Biochemist: How does a small helical protein grip a stretch of beta sheet where carboxylates and amides lie beside greasy side chains? The target is a DUF4625 domain-containing protein from unclassified Ignavibacteria.

Its sequence is: MKKYFILLSFLFIFGCGKKEETKLQAVNPEAAAFDMGDGASEVNASVIVKGFQQNEAGGFFNSELSYSVDLQRPDGTSAKNKFSDVMTNKVKEKLPDQQLNIQFELDSTFVEGKYKLVINIKDKNSAQTVTAEKEFDLGEE

The starting 64-residue minibinder is: GLSEAERRAIKREIIRELGQEVADEFFAFIREHGISDEEVPAVRAVYMELLRRRLRETFEEVLG

This is the structural model for those sequences.
Amino acid sequence: MKKYFILLSFLFIFGCGKKEETKLQAVNPEAAAFDMGDGASEVNASVIVKGFQQNEAGGFFNSELSYSVDLQRPDGTSAKNKFSDVMTNKVKEKLPDQQLNIQFELDSTFVEGKYKLVINIKDKNSAQTVTAEKEFDLGEE
Amino acid sequence: GLSEAERRAIKREIIRELGQEVADEFFAFIREHGISDEEVPAVRAVYMELLRRRLRETFEEVLG
Repeated sequence: MKKYFILLSFLFIFGCGKKEETKLQAVNPEAAAFDMGDGASEVNASVIVKGFQQNEAGGFFNSELSYSVDLQRPDGTSAKNKFSDVMTNKVKEKLPDQQLNIQFELDSTFVEGKYKLVINIKDKNSAQTVTAEKEFDLGEE
Repeated sequence: GLSEAERRAIKREIIRELGQEVADEFFAFIREHGISDEEVPAVRAVYMELLRRRLRETFEEVLG
């Protein structure tokens, strides 16, 4: 009887500390370029992030997402780190998701054509990473 | 009058602000209405046209 209770205690401690591990996800990436009128373009992009870890401290839930953007040019070469930022939140209730916003300029040296925007996201609390991709056109309509 | 550098900076800020605003509206709409992945491109096209219209109107108003 006592042996079974001790074993059950160990099983509960060892196996019942299960925390639902949320999987970091990036959904619905969007990207578009807008002509500045002088040969340059402004790129706007966004993505919805789900499953990031939100740590409770002092009555608040804390989250921190770092992200960076690379571009793949029409010829397949990459322009690295066109944008980077960190989104932090301190909120009284857990967030169901987080929108990340991306804005940067492409000067006139970027040729017209189909580009691929690559968004690299890291959840700083869980160390999980995810990537989202979106193609957009640079040039006249 | 505004210098070319000032006009450029204002234009960039307008694009950033309106782009952010329309993106927020688009994602809120998709989230609220459970838009399927198949339907997202059509909804995006509507919001992109809205953004282009707001940009055109704002550039005319602010930059002449």

Structural biologist: It lays two helices against that surface. Every structure and outcome here is a computed prediction, unconfirmed by experiment. Each variant is built on and compared with the current lead, initially the starting design.

Biochemist: What about glutamine in place of Glu17, which grazes the target's Gln103 from the binder's first helix?

Structural biologist: Predicted binding is essentially unchanged, so glutamate stays. The glutamine makes no lasting contact, suggesting a peripheral position.

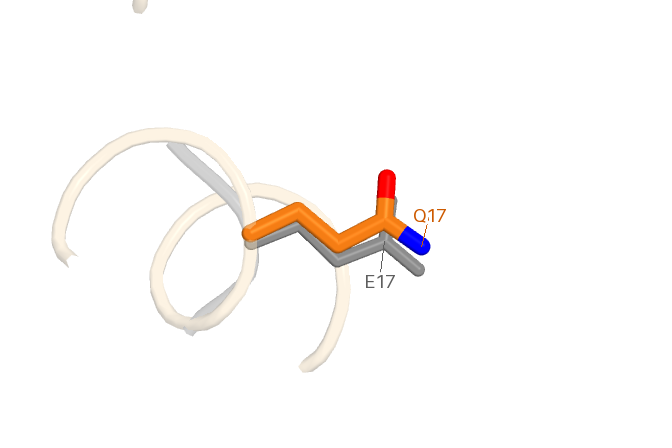
Glutamine (orange) in place of binder Glu17 (gray), with no target residue (blue in other close-ups) near enough to draw. In every panel, a dashed line is a polar contact in that particular model; the discussion ignores those that don't recur across predictions.

Biochemist: Binder Lys11 lies against the target's Met36 and hydrogen-bonds to its backbone. And tyrosine in its place?

Structural biologist: That scores below the current lead, with no reliable placement on the target. A rigid ring probably cannot reproduce lysine's flexible reach to the backbone.

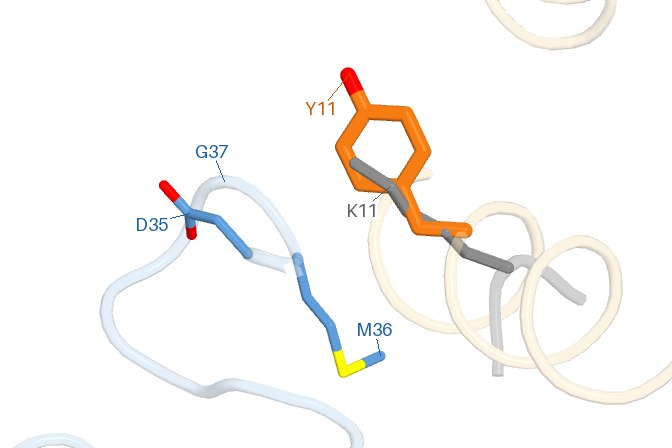
Tyrosine in place of binder Lys11, with target Asp35, Met36 and Gly37.

Biochemist: Take aspartate in place of Arg12 and glutamate in place of Arg31. Those arginines form salt bridges with target Glu105 and Asp97 respectively, and Arg12 also touches target Glu42.

Structural biologist: Predicted binding is far weaker, and the pose is uncertain. Carboxylates facing carboxylates probably repel, though neither change is isolated.

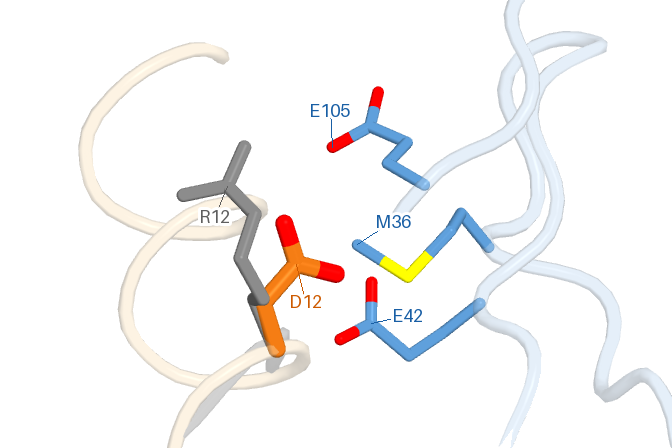
Aspartate in place of binder Arg12, overlaid on the earlier pose, with target Met36, Glu42 and Glu105.

Biochemist: What of valine in place of Ala23, with methionine in place of Arg44? Ala23 skims target Ser46 and Gln99. Arg44, on the second helix, pairs with target Glu30 but sits near the target's positive Lys134.

Structural biologist: The pair is predicted to impair binding. Without a dependable pose, crowding by valine and loss of a polar partner for Glu30 both remain possible.

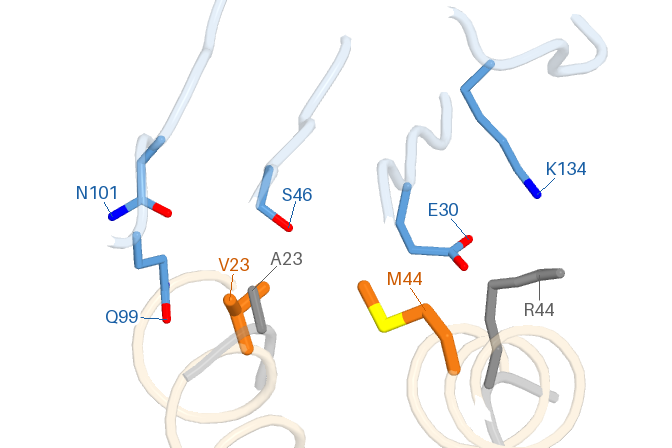
Methionine and valine in place of binder Arg44 and Ala23, with target Glu30, Ser46, Gln99 and Lys134.

Biochemist: And valine in place of Ile15, which rests against target Phe34 and Glu42 and makes a backbone hydrogen bond with target Asn44?

Structural biologist: This variant is predicted to bind more weakly. Its contacts are unresolved, but valine is one carbon smaller and may leave that space underfilled.

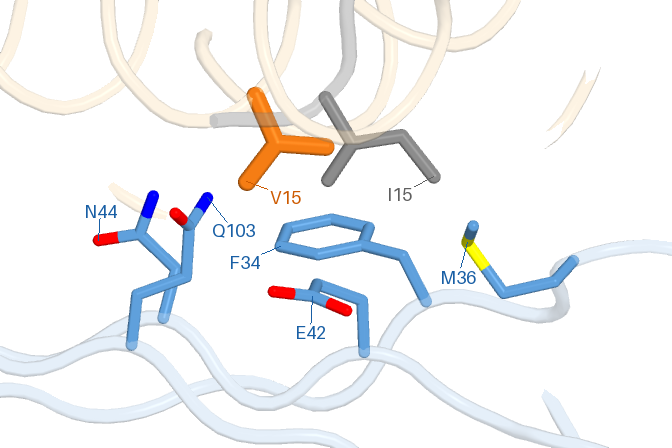
Valine in place of binder Ile15, with target Phe34, Met36, Glu42 and Asn44.

Biochemist: Consider glycine in place of Arg12, the partner of target Glu105, and proline in place of Arg16, which contacts target Gln103.

Structural biologist: Together they score below the current lead, and no clear pose emerges. Both remove positive charge and tend to destabilize helices, so either effect could contribute.

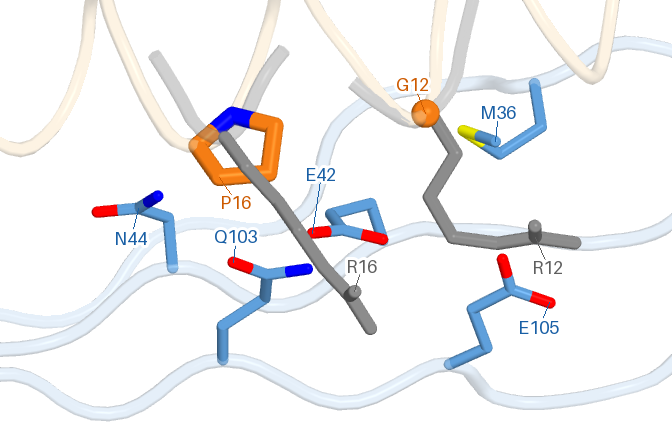
Proline and glycine in place of binder Arg16 and Arg12, with target Glu42, Gln103 and Glu105.

Biochemist: How about asparagine in place of Lys11, beside target Met36, plus tyrosine in place of Phe26, which leans on target Glu30?

Structural biologist: Predicted binding is weaker, with the arrangement in doubt. Asparagine may be too short to reach Met36, but the tyrosine's share is unknown.

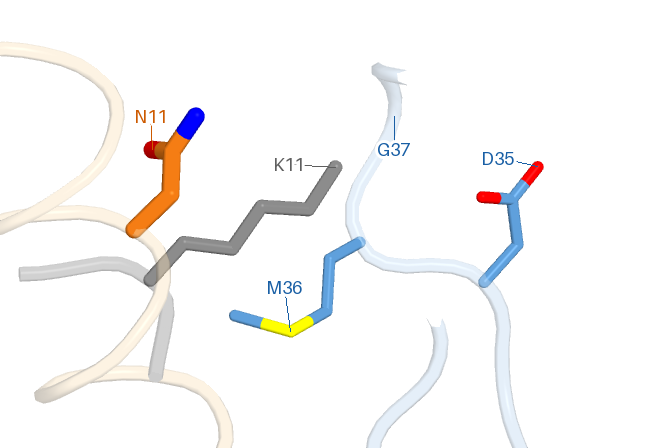
Asparagine in place of binder Lys11, with target Asp35, Met36 and Gly37.

Biochemist: Suppose phenylalanine goes in place of Lys11, at that Met36 contact, and leucine in place of Ala23, near target Ser46 and Gln99.

Structural biologist: The variant scores below the current lead and cannot be placed reliably. Phenylalanine's ring cannot donate lysine's hydrogen bond, and leucine may be too bulky.

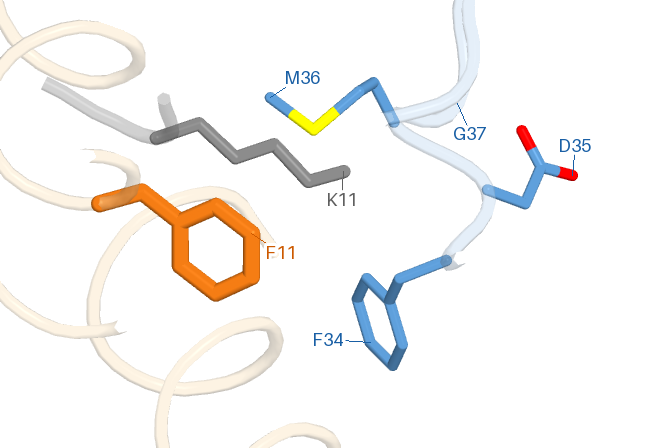
Phenylalanine in place of binder Lys11, with target Phe34, Asp35, Met36 and Gly37.

Biochemist: What about tyrosine in place of Arg31, the first helix's salt-bridge partner for target Asp97?

Structural biologist: It is predicted to impair binding. No trustworthy contacts emerge, but a large, stiff ring may suit that target loop less than a flexible polar chain.

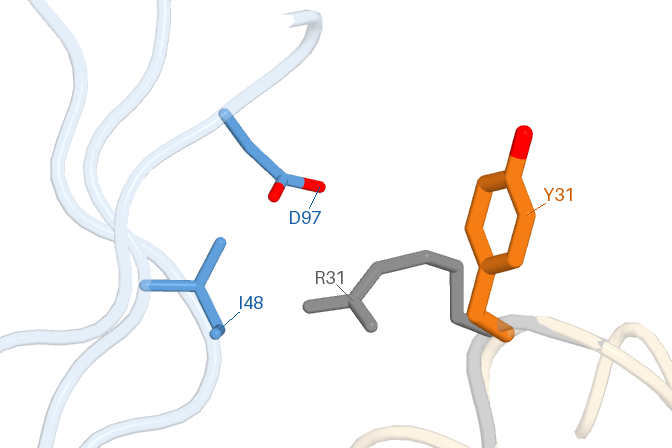
Tyrosine in place of binder Arg31, overlaid on the earlier pose, with target Ile48 and Asp97.

Biochemist: On the second helix, Leu51 and Leu55 both press against target Phe34. What happens with isoleucine and phenylalanine in their respective places?

Structural biologist: Predicted binding is much weaker, with no settled pose. Both replacements are hydrophobic, so shape probably matters around Phe34, though either could be responsible.

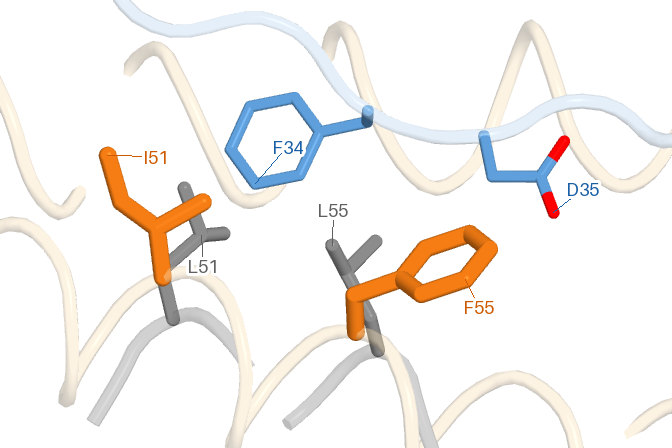
Isoleucine and phenylalanine in place of binder Leu51 and Leu55, with target Phe34 and Asp35.

Biochemist: And lysine in place of Phe26, the ring lying against target Glu30?

Structural biologist: That is predicted to improve binding, and the variant becomes the current lead. Lys26 forms a salt bridge with Glu30, which likely prefers a cation to a nonpolar ring. Elsewhere, binder Arg12 and Ile15 gain contact with target Met36, and binder Arg16 with target Glu42, while binder Phe27 leaves target Ile48.

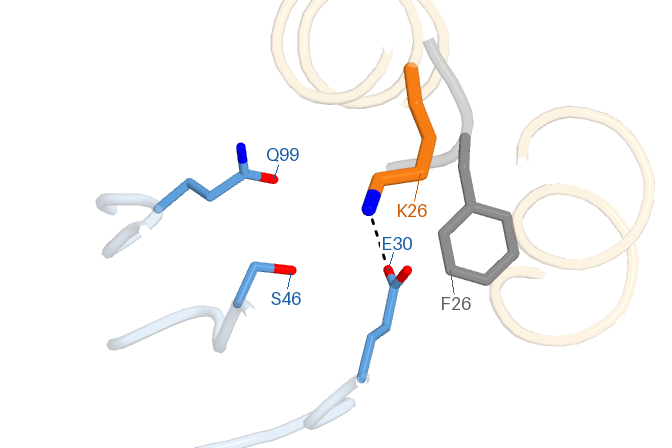
Lysine in place of binder Phe26, with target Glu30, Ser46 and Gln99.

Biochemist: Take serine in place of Gln20, which hydrogen-bonds to target Asn101, and valine in place of Ala23, now brushing target Gln99 and Asn101.

Structural biologist: This scores below the current lead. Ser20 bonds to target Gln103 instead, and Val23 just reaches target Ser46. Binder Ile15, Phe27 and Arg31 lose contacts, suggesting that the pair shifts the first helix.

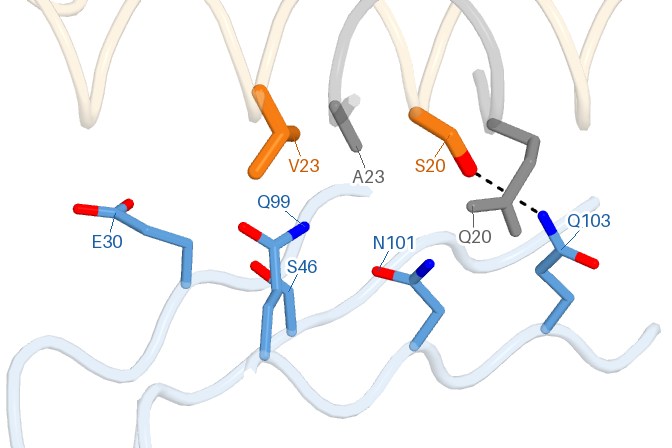
Valine and serine in place of binder Ala23 and Gln20, with target Ser46, Gln99, Asn101 and Gln103.

Biochemist: What of threonine in place of Val40, which meets the target's loop residue Asn28 from the second helix?

Structural biologist: It scores about the same, so valine stays. Threonine, similar in shape, hydrogen-bonds to Asn28, while other contacts come and go. The new bond may only repay the cost of taking its hydroxyl out of water.

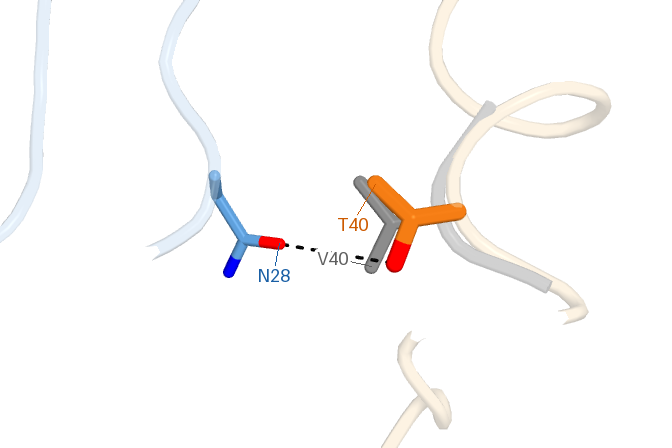
Threonine in place of binder Val40, the old binder overlaid on the new pose, with target Asn28.

Biochemist: Consider methionine in place of Arg12 and serine in place of Ile15. Arg12 now contacts target Met36 and Glu105, and Ile15 sits among target Phe34, Met36 and Glu42.

Structural biologist: The variant is predicted to bind far more weakly, and its placement is unclear. Losing a salt bridge and hydrophobic bulk together probably undermines this part of the interface.

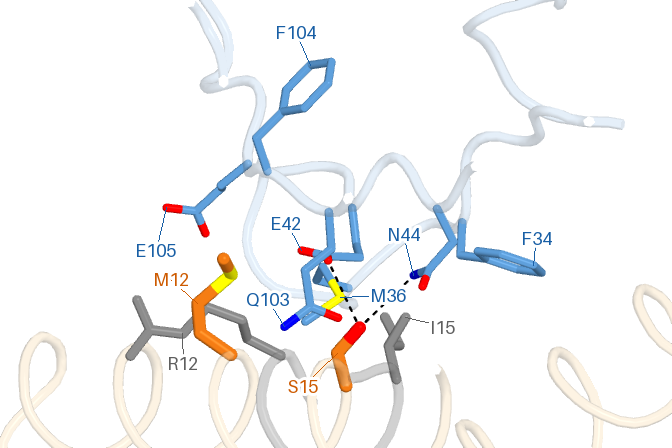
Serine and methionine in place of binder Ile15 and Arg12, with target Phe34, Met36, Glu42 and Glu105.

Biochemist: How about glutamate in place of Arg16, with isoleucine in place of Arg52? Arg16 touches target Gln103 and salt-bridges to target Glu42, while Arg52 lies against target Phe34.

Structural biologist: That scores far below the current lead, without a credible pose. Repulsion between the new glutamate and Glu42 is plausible, but isoleucine may also fit poorly.

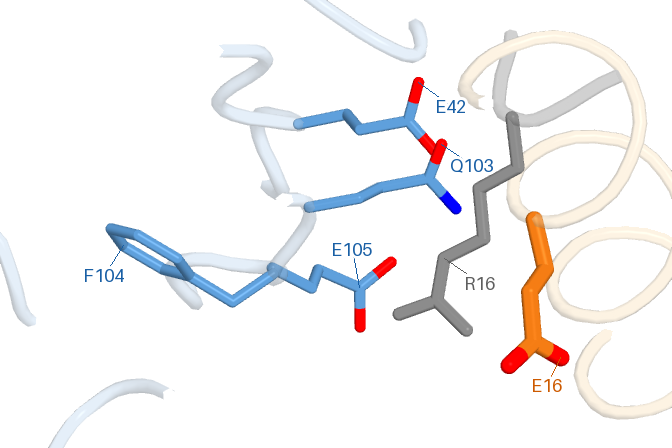
Glutamate in place of binder Arg16, with target Glu42, Gln103 and Glu105.

Biochemist: And tryptophan in place of Phe27, which covers target Asp97, Gln98 and Gln99?

Structural biologist: Predicted binding is weaker. Tryptophan meets target Asn28 and Ile48 instead. Binder Arg44 gains a salt bridge with target Glu30, but binder Arg12, Arg16 and Arg31 lose contacts, so the larger ring may displace its helix.

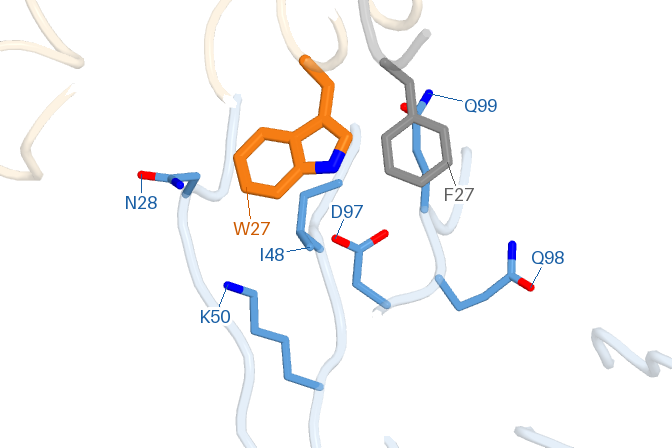
Tryptophan in place of binder Phe27, with target Asn28, Ile48, Asp97 and Gln99.

Biochemist: What about glutamine in place of Arg31? The arginine now touches target Pro96 and holds target Asp97 by a salt bridge and a bond to its backbone.

Structural biologist: This variant is predicted to bind more tightly and becomes the current lead. Gln31 keeps just the backbone hydrogen bond, suggesting that a compact, flexible donor suffices here. Binder Phe27 regains target Ile48, and binder Arg8 gains target Met36 while losing its bridge to target Glu105.

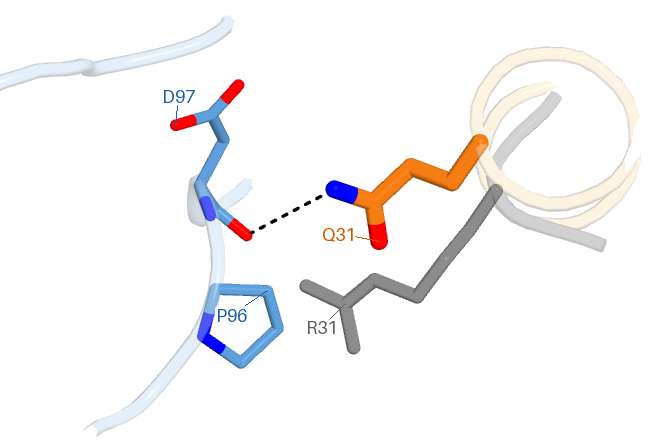
Glutamine in place of binder Arg31, with target Pro96 and Asp97.

Biochemist: Take glutamine in place of Arg44, which pairs with target Glu30 near target Lys134, and tyrosine in place of Arg52, against target Phe34.

Structural biologist: Predicted binding is far stronger, and both changes are kept. Gln44 still touches Glu30 and hydrogen-bonds to the backbone of target Asn28, while Tyr52 rests on Phe34. Binder Lys26 and Asp37 gain hydrogen bonds with target Ser46 and Asn28 respectively. Binder Met48 gains packing against Glu30, where Lys26 keeps only its salt bridge. Less repulsion from Lys134 and aromatic contact with Phe34 could both help, but their shares cannot be separated.

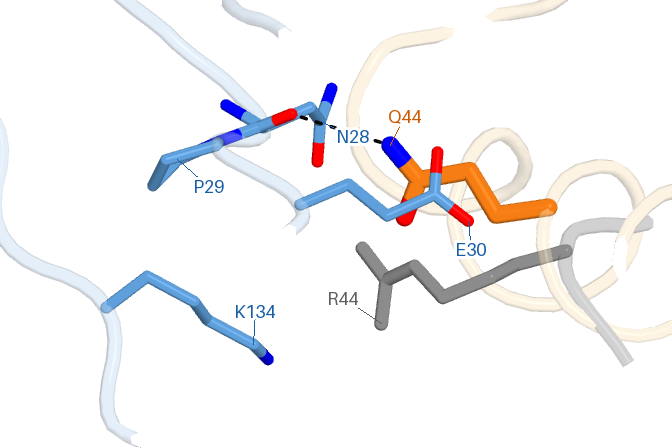
Glutamine in place of binder Arg44, with target Asn28, Pro29, Glu30 and Lys134.

Biochemist: Which design ranks highest overall?

Structural biologist: That one, which carries Lys26, Gln31, Gln44 and Tyr52 and scores far above the start, with a confidently modelled interface.

Its sequence is: GLSEAERRAIKREIIRELGQEVADEKFAFIQEHGISDEEVPAVQAVYMELLYRRLRETFEEVLG

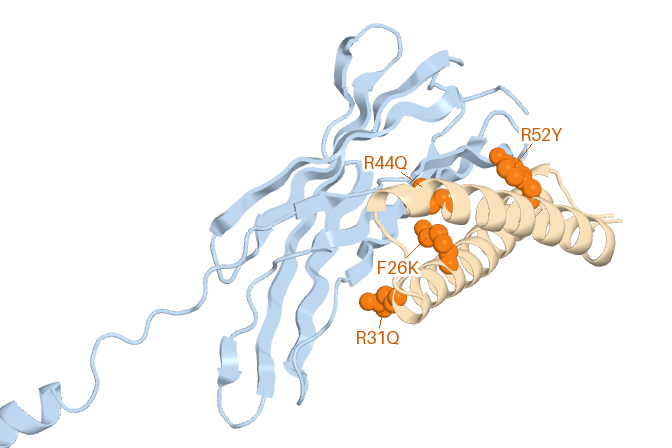
The final complex, target pale blue and binder pale orange, with side chains that differ from the start as orange spheres.

Biochemist: So what does this target want from a binder?

Structural biologist: The predictions favor closely fitted hydrophobic side chains around target Phe34, supplied by binder Ile15, Leu51, Tyr52 and Leu55, with the long chains of binder Arg8, Lys11 and Arg12 against target Met36. Binder Phe27 provides a ring of suitable size near target Ile48 and Gln99.

They favor positive charge at binder positions 16 and 26, facing target Glu42 and Glu30. Yet not every carboxylate needs its own cation: neutral glutamines at binder positions 31 and 44 bond to the target's loop backbones at Asp97 and Asn28. Binder positions 17 and 40 tolerate conservative changes.

They disfavor shrinking binder Ile15, enlarging Phe27, or putting tyrosine at 11 or 31. On the less direct evidence of paired changes, they also argue against acids at 12, 16 or 31, helix breakers in the first helix, extra bulk at 23, and reshaping the leucines that meet target Phe34.